Scientist: A phenylalanine sits near an arginine and a leucine on one helix of our target, an HTH tetR-type domain-containing protein from Pseudomonadota. We start with a 65-residue minibinder.

The target is: MKPKDDEKQRAIAQATFELVAQTGLSGLTMAEIARNAGLATSTLYVYYPSKDELISQLYQDAKTVTAARIMEGVVPGTPYRGRVRRIWGNLLRHRLDQYAEVVFQEQYYNSPWFTEGNREFSTRLMAGFFALMEEGQQQEILKAVPIPLLTASLVGSVRETGNLIRTQVLPDEEAVHQMAFGLCWDAIKA

The starting binder is: SEEAKKEFIEDLKFLEEIGPRLIRLMRIRGSPNPKAIASAVTLLAYMFEYYVKKFLEEEEEEDDD

Modelled complex:
């Protein structure tokens, strides 16, 4: 029965991501999620006892996927700028390939429903990324500014580059990626 | 210190939560593939390395007395 449970969990997640991307988080209901997932509302409640719990668990799932995607191909001990370039590229690719999930994650993070528990979850999950930023500061490669500002610069660069590509202002091409990362790097490097 | 040990234990409990979650997500979001497996392994390795480094650095500072 694991494959049936997997199929239902996948359907619930996808329905939620798409609904939030289309109409936002505040109007979301369990009935609407169940309908779009092809499930009875009662079946949905077996998986998640409330909308708040559903959204929280899906956020943790989405953040975990993002954290893993960040690290793809990041090799310890290789040149620092190259590791940051890989992380930047991984974030961009993930945003372009899984847009609804990324937008869901961002909307929840920025909403009044975002919990302190999920903030702690995210901080612990991203501890290795923060350590990489600290490494760059300790080696005087990155600017000596608060880590949240470095993070905001990196993530903001990815978000806005992704927006330009999605709206077809710029093409999804390596030349564009290199220019965008170059601007990001110049903003964070010492 | 007991505070450093307590924090390390909480970090390990978090890894116990994340490992099964990564396995479930690889199963649910599509078949496991080399790219997803490598990403998951890399994330766990970076998290564990950071937790260990943090704990050892705190122990070294306490031992300087």
């Amino acid at each position: 029965m694991k494959p049936k449970d997997d199929e239902k969990q996948r359907a619930i997640a996808q329905a939620t991501f798409e609904l939030v991307a289309q109409t936002g988080l505040s109007g979301l209901t369990m009935a609407e999620i169940a309908r779009n997932a092809g499930l009875a509302t009662s079946t949905l409640y077996v998986y998640y006892p409330s909308k708040d719990e559903l959204i929280s668990q899906l956020y943790q799932d989405a953040k975990t996927v993002t954290a893993a995607r960040i690290m793809e191909g990041v090799v310890p001990g290789t040149p620092y700028r190259g590791r940051v370039r890989r992380i930047w590229g991984n974030l961009l690719r993930h945003r372009l390939d899984q847009y609804a999930e990324v937008v869901f994650q961002e909307q929840y993070y920025n909403s009044p429903w975002f919990t302190e528990g999920n903030r702690e979850f995210s901080t612990r999950l991203m501890a290795g990324f923060f350590a990489l930023m600290e490494e760059g500061q300790q080696q005087e490669i990155l600017k000596a500014v608060p880590i949240p500002l470095l993070t905001a610069s990196l993530v903001g660069s990815v978000r806005e580059t992704g927006n330009l590509i999605r709206t077809q202002v710029l093409p999804d091409e390596e030349a564009v990626h290199q220019m965008a990362f170059g601007l990001c790097w110049d903003a964070i490097k010492a | 210190s007991e505070e450093a040990k307590k924090e390390f234990i909480e970090d390990l409990k978090f890894l116990e939560e994340i490992g099964p979650r990564l396995i479930r997500l690889m199963r649910i979001r599509g078949s496991p593939n080399p790219k997803a497996i490598a990403s998951a392994v890399t994330l766990l390795a970076y998290m564990f390395e950071y937790y260990v480094k943090k704990f050892l650095e705190e122990e070294e500072e306490e031992d300087d007395d």

How do they meet?

Colleague: All structures and binding effects here are inferred by computation, not observed. The binder's first helix runs from that patch, the target's F121, R124 and L125, past D61 and V65 to D6 and R10. Its second helix lies against the target's A67, M71 and A127. Each candidate swaps binder residues and is compared with the baseline, the best design so far.

Scientist: What does R24Q+L43Q do?

Colleague: It is expected to be a much weaker binder. On the first helix, Q24 loses arginine's salt bridge to target D61 and hydrogen bond to Q9. On the second, Q43 hydrogen-bonds to the backbone of target A67, but puts a polar group where leucine fitted against A67, A68 and M71. Either swap could be responsible.

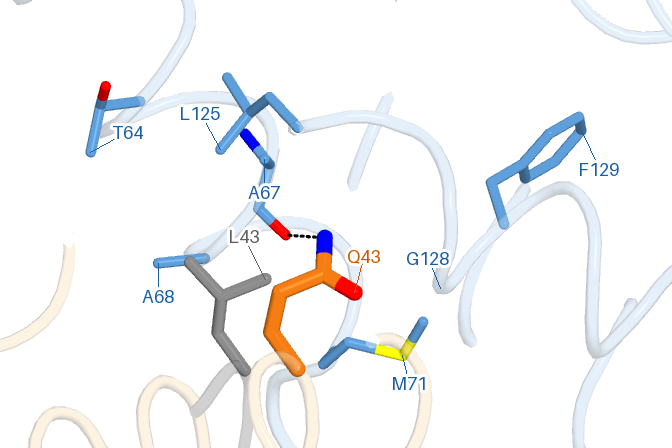
L43Q near target A67, A68 and M71, with the old side chain gray, the new one orange and target residues blue. Each close-up shows one of several predicted models, with close polar atoms joined by dashes; a bond that most other predictions lack is treated as absent in the text.

Scientist: And S39E+A40V, on the second helix?

Colleague: The modelled interface deteriorates sharply. E39 gains a salt bridge to target R69, but the binder's L43 loses M71, and position 40 makes no lasting contact either way. The larger side chains may disturb how the helix sits.

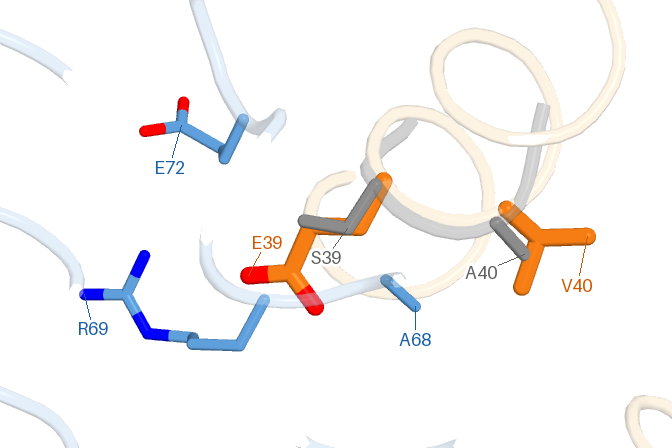
S39E+A40V beside target A68, R69 and E72.

Scientist: How about F14Y+I28H+Y46F?

Colleague: A far weaker binder is expected. Y14 adds hydrogen bonds to the target backbone, and F46 keeps tyrosine's neighbours. H28, however, loses isoleucine's hold on target D6, Q9 and R10, and the binder's R29 parts from E101. That end of the first helix seems to loosen, though no swap is isolated.

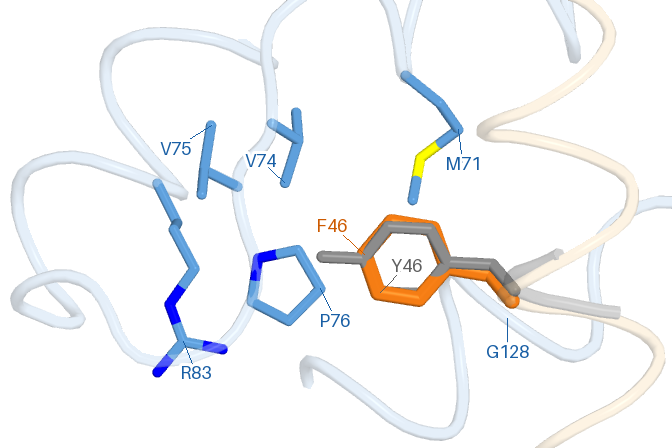
Y46F near target M71, V74 and P76.

Scientist: What about F14Y+R29A?

Colleague: The modelled interface deteriorates greatly. Alanine cannot make R29's salt bridge to target E101. Y14 still rests on target F121, R124 and L125 and hydrogen-bonds to the F121 backbone. Both candidates with Y14 fare badly, so the hydroxyl may be unwelcome, but both also lose that bridge.

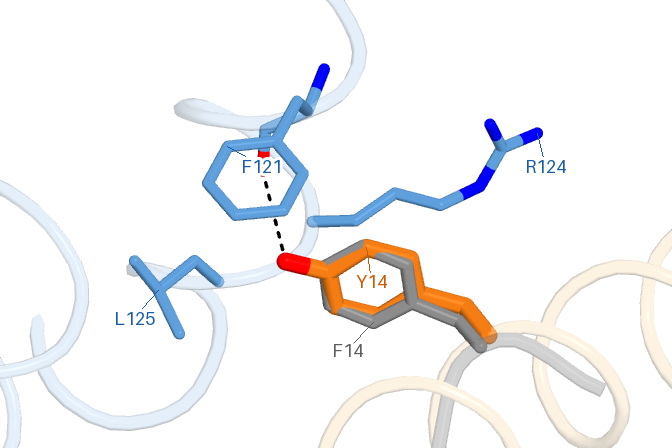
F14Y against target F121, R124 and L125.

Scientist: Where does E10D+R29K+K35R land?

Colleague: It is expected to be a weaker binder. Every charge is conserved, yet K29 touches target V65 instead of pairing with E101, and R35 loses lysine's salt bridge to target E72. Binder position 10 only grazes R124 either way. Side-chain shape apparently matters alongside charge.

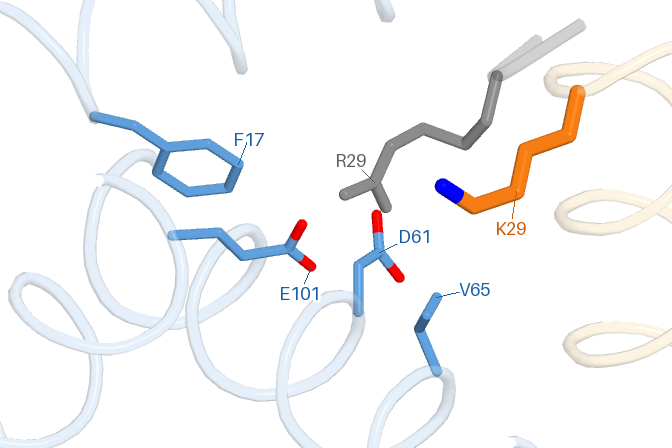
R29K near target V65 and E101.

Scientist: Next is E17R+L25A+R27H.

Colleague: The modelled interface deteriorates. Leucine at 25 covers target D61, T64 and V65, while alanine reaches only D61. H27 trades a salt bridge with target D6 for a backbone hydrogen bond to R10, and the binder's R24 loses its D61 bridge. R17 has no settled partner. Lost packing and charge pairing probably both contribute.

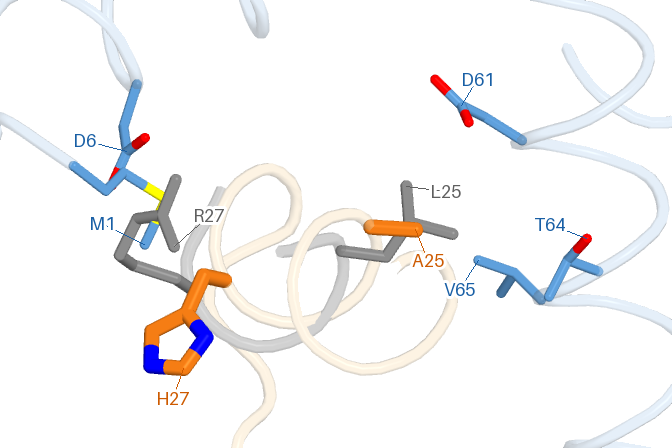
L25A+R27H with target D6, D61, T64 and V65.

Scientist: What happens with E17V+R29K?

Colleague: We expect a weaker binder. Here K29 keeps the bridge to target E101, and V17 gives up only glancing contacts with Q60 and F121. Small gains and losses elsewhere leave the result largely unexplained.

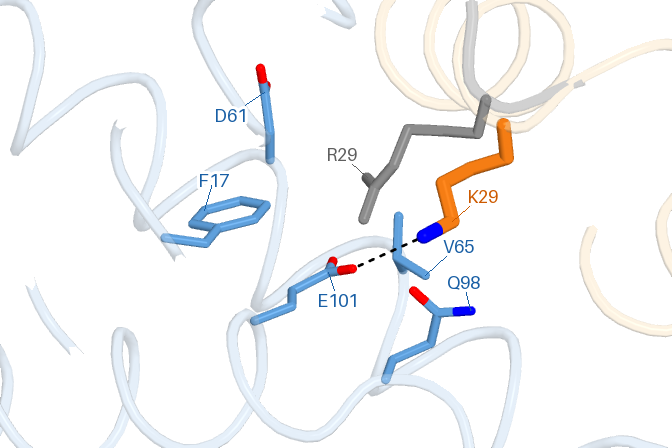
R29K among target F17, D61, V65 and E101.

Scientist: And D11V+R27Q?

Colleague: It is expected to be a much weaker binder, and cannot be placed reliably on the target. In the baseline, D11 pairs with target R124 and R27 with target D6. Neutral replacements remove salt bridges at opposite ends of the first helix, which plausibly help align it.

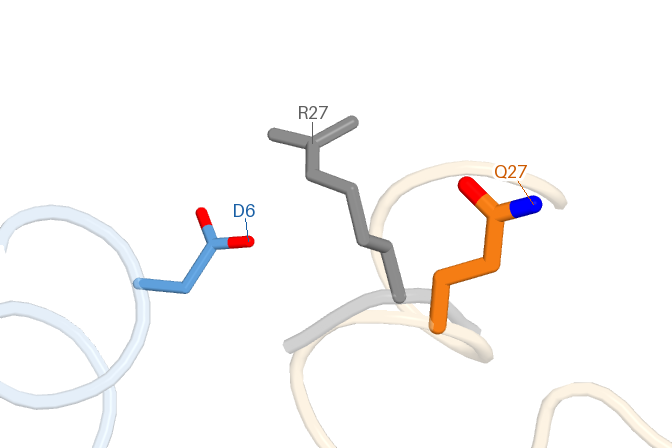
R27Q near target D6.

Scientist: How does E10H+L25K fare?

Colleague: The modelled interface deteriorates severely. H10 gains a hydrogen bond to target R124. K25 pairs with target D61 but leaves T64, while the binder's R24 loses its own D61 bridge. Lysine may simply displace an existing partner while sacrificing leucine's nonpolar fit.

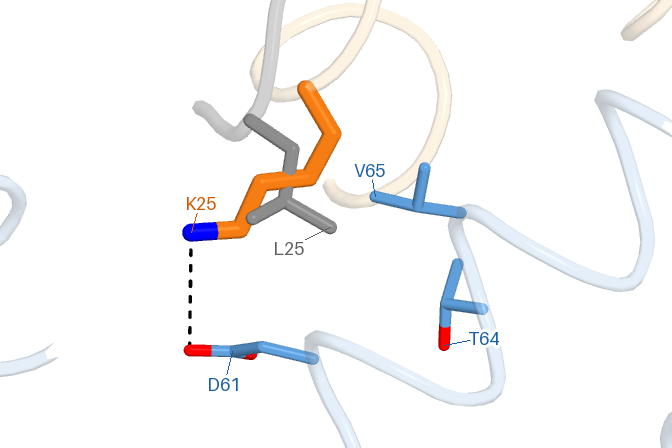
L25K beside target D61, T64 and V65.

Scientist: What comes of R21T+R27F+I28Y?

Colleague: A weaker binder is expected. T21 hydrogen-bonds to target D61 where arginine made a salt bridge. Neither aromatic ring finds a stable partner, so the contacts that 27 and 28 made around target D6 and R10 vanish. The binder's L25 also loses D61, T64 and V65, suggesting this stretch lifts away.

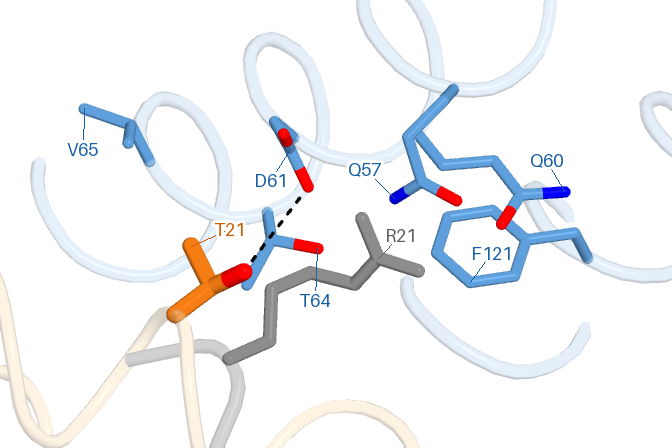
R21T near target Q60, D61 and T64.

Scientist: What about P32M+S39A?

Colleague: The modelled interface improves, and this becomes the baseline. A39 keeps serine's contact with target E72 and adds M71, while the binder's Y46 gains a hydrogen bond to R83. Alanine is small, nonpolar and helix-friendly, which may suit this spot. Loop position 32 makes no lasting target contact before or after, but could act indirectly, so the credit cannot be divided.

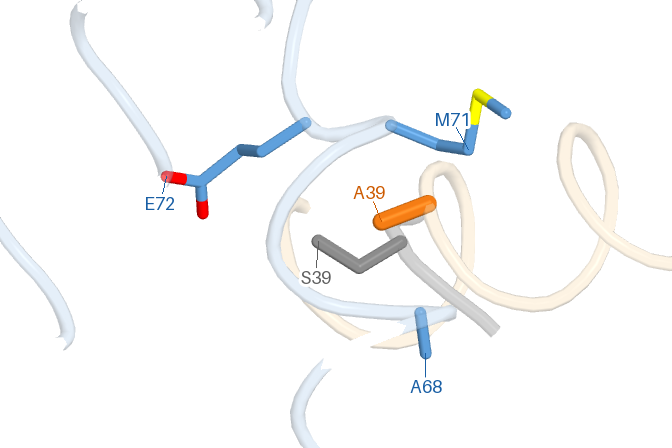
S39A beside target A68, M71 and E72.

Scientist: And I28L+S31E?

Colleague: The modelled interface is about as good as before, so the baseline stays. L28 keeps target D6 and the backbone hydrogen bond to R10, though it drops isoleucine's packing against Q9 and R10. In the loop, E31 gains a salt bridge to target R69, with no evident net benefit.

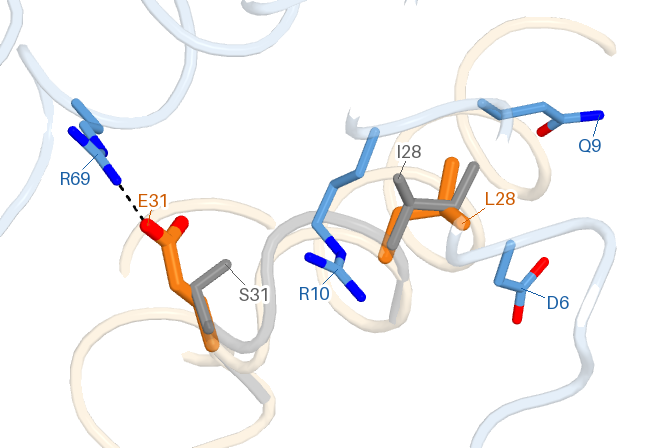
I28L+S31E with target D6, Q9, R10 and R69.

Scientist: How does I18T+I28L+Y46S turn out?

Colleague: It is expected to be a stronger binder, and all three swaps carry forward. T18 only brushes target L125, where isoleucine lay against F121 and L125. S46 gives up tyrosine's packing on target M71, P76 and G128 and its hydrogen bond to R83. L28 behaves as before. Meanwhile the binder's R21 shifts from Q57 and Q60 to T64 and F121, and its Y50 hydrogen-bonds to E134. Less bulk may let the helices settle differently, but no single swap can claim the gain.

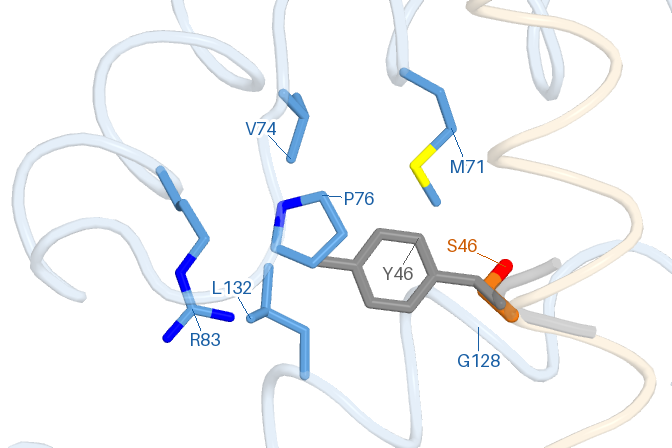
Y46S near target M71, P76, R83 and G128.

Scientist: What does R21I+R24F do?

Colleague: We expect a far weaker binder, with no dependable position on the target. In the baseline, R21 lies along target T64 and F121, and R24 pairs with D61. Nonpolar replacements probably leave that aspartate without a suitable partner.

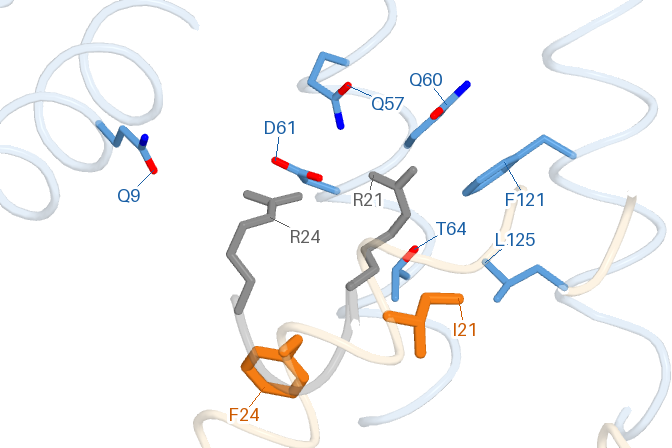
R21I+R24F laid onto the earlier design's pose, near target D61, T64 and F121.

Scientist: And P20K+E59L?

Colleague: The modelled interface holds roughly level, and the baseline stands. Neither position, one on each helix, engages the target consistently before or after. Packing shifts elsewhere, including binder L25 leaving target V65, seem to matter little here.

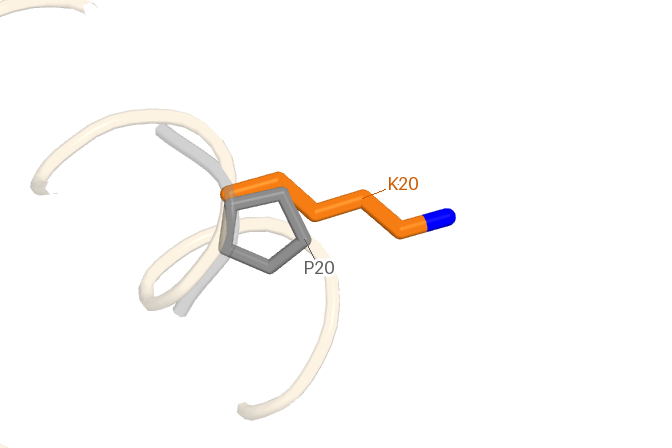
P20K, with no target residue close enough to draw.

Scientist: What about I23V+S31E?

Colleague: Expected binding is essentially unchanged, so neither swap is kept. Both positions lack lasting target contacts, and this time E31 makes no bridge to R69. The binder's A39 loses target M71 without obvious cost.

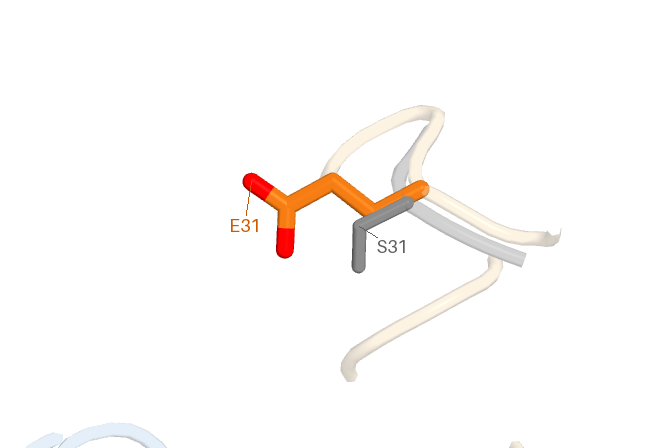
S31E, with no target residue close enough to draw.

Scientist: How about F14S+R21F+L43F?

Colleague: The modelled interface deteriorates drastically, leaving no trustworthy arrangement to inspect. Serine removes the ring that rested on target F121, R124 and L125. F21 replaces the flexible arginine beside T64, and F43 may crowd leucine's place against A67, A68 and M71. Any of these could contribute.

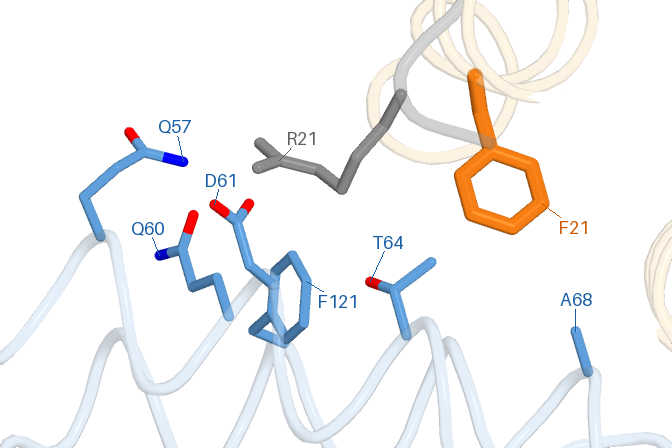
R21F laid onto the earlier design's pose, near target D61, T64 and F121.

Scientist: Which design comes out best overall?

Colleague: The one carrying I18T+I28L+P32M+S39A+Y46S. It is expected to be a stronger binder than the start, and its interface is modelled with confidence.

Its sequence is: SEEAKKEFIEDLKFLEETGPRLIRLMRLRGSMNPKAIAAAVTLLASMFEYYVKKFLEEEEEEDDD

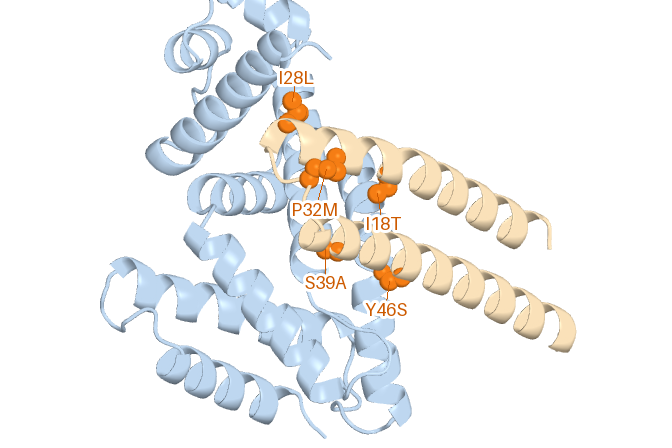
The final complex, with the target pale blue, the binder pale orange and side chains that differ from the start as orange spheres.

Scientist: So what does this target want from a binder?

Colleague: The predictions favor a nonpolar core flanked by matched charges, though the swaps always come in groups, so individual roles are inferred. The core is binder F14 on target F121, R124 and L125, binder L25 on T64 and V65, and binder L43 on A67, A68 and M71. Around it, they favor aspartate at 11 for target R124, arginines at 24, 27 and 29 for target D61, D6 and E101, and a long arginine at 21. On the second helix, binder Y50 and K53 meet target E134, and binder Y51 meets R124, though none of those three is varied.

They favor leucine or isoleucine at 28 and accommodate small side chains at 18, 39 and 46. They argue against rings at 21, 24, 27 or 28, polar or shrunken residues in the core, and counting on a new salt bridge to repay disrupted packing.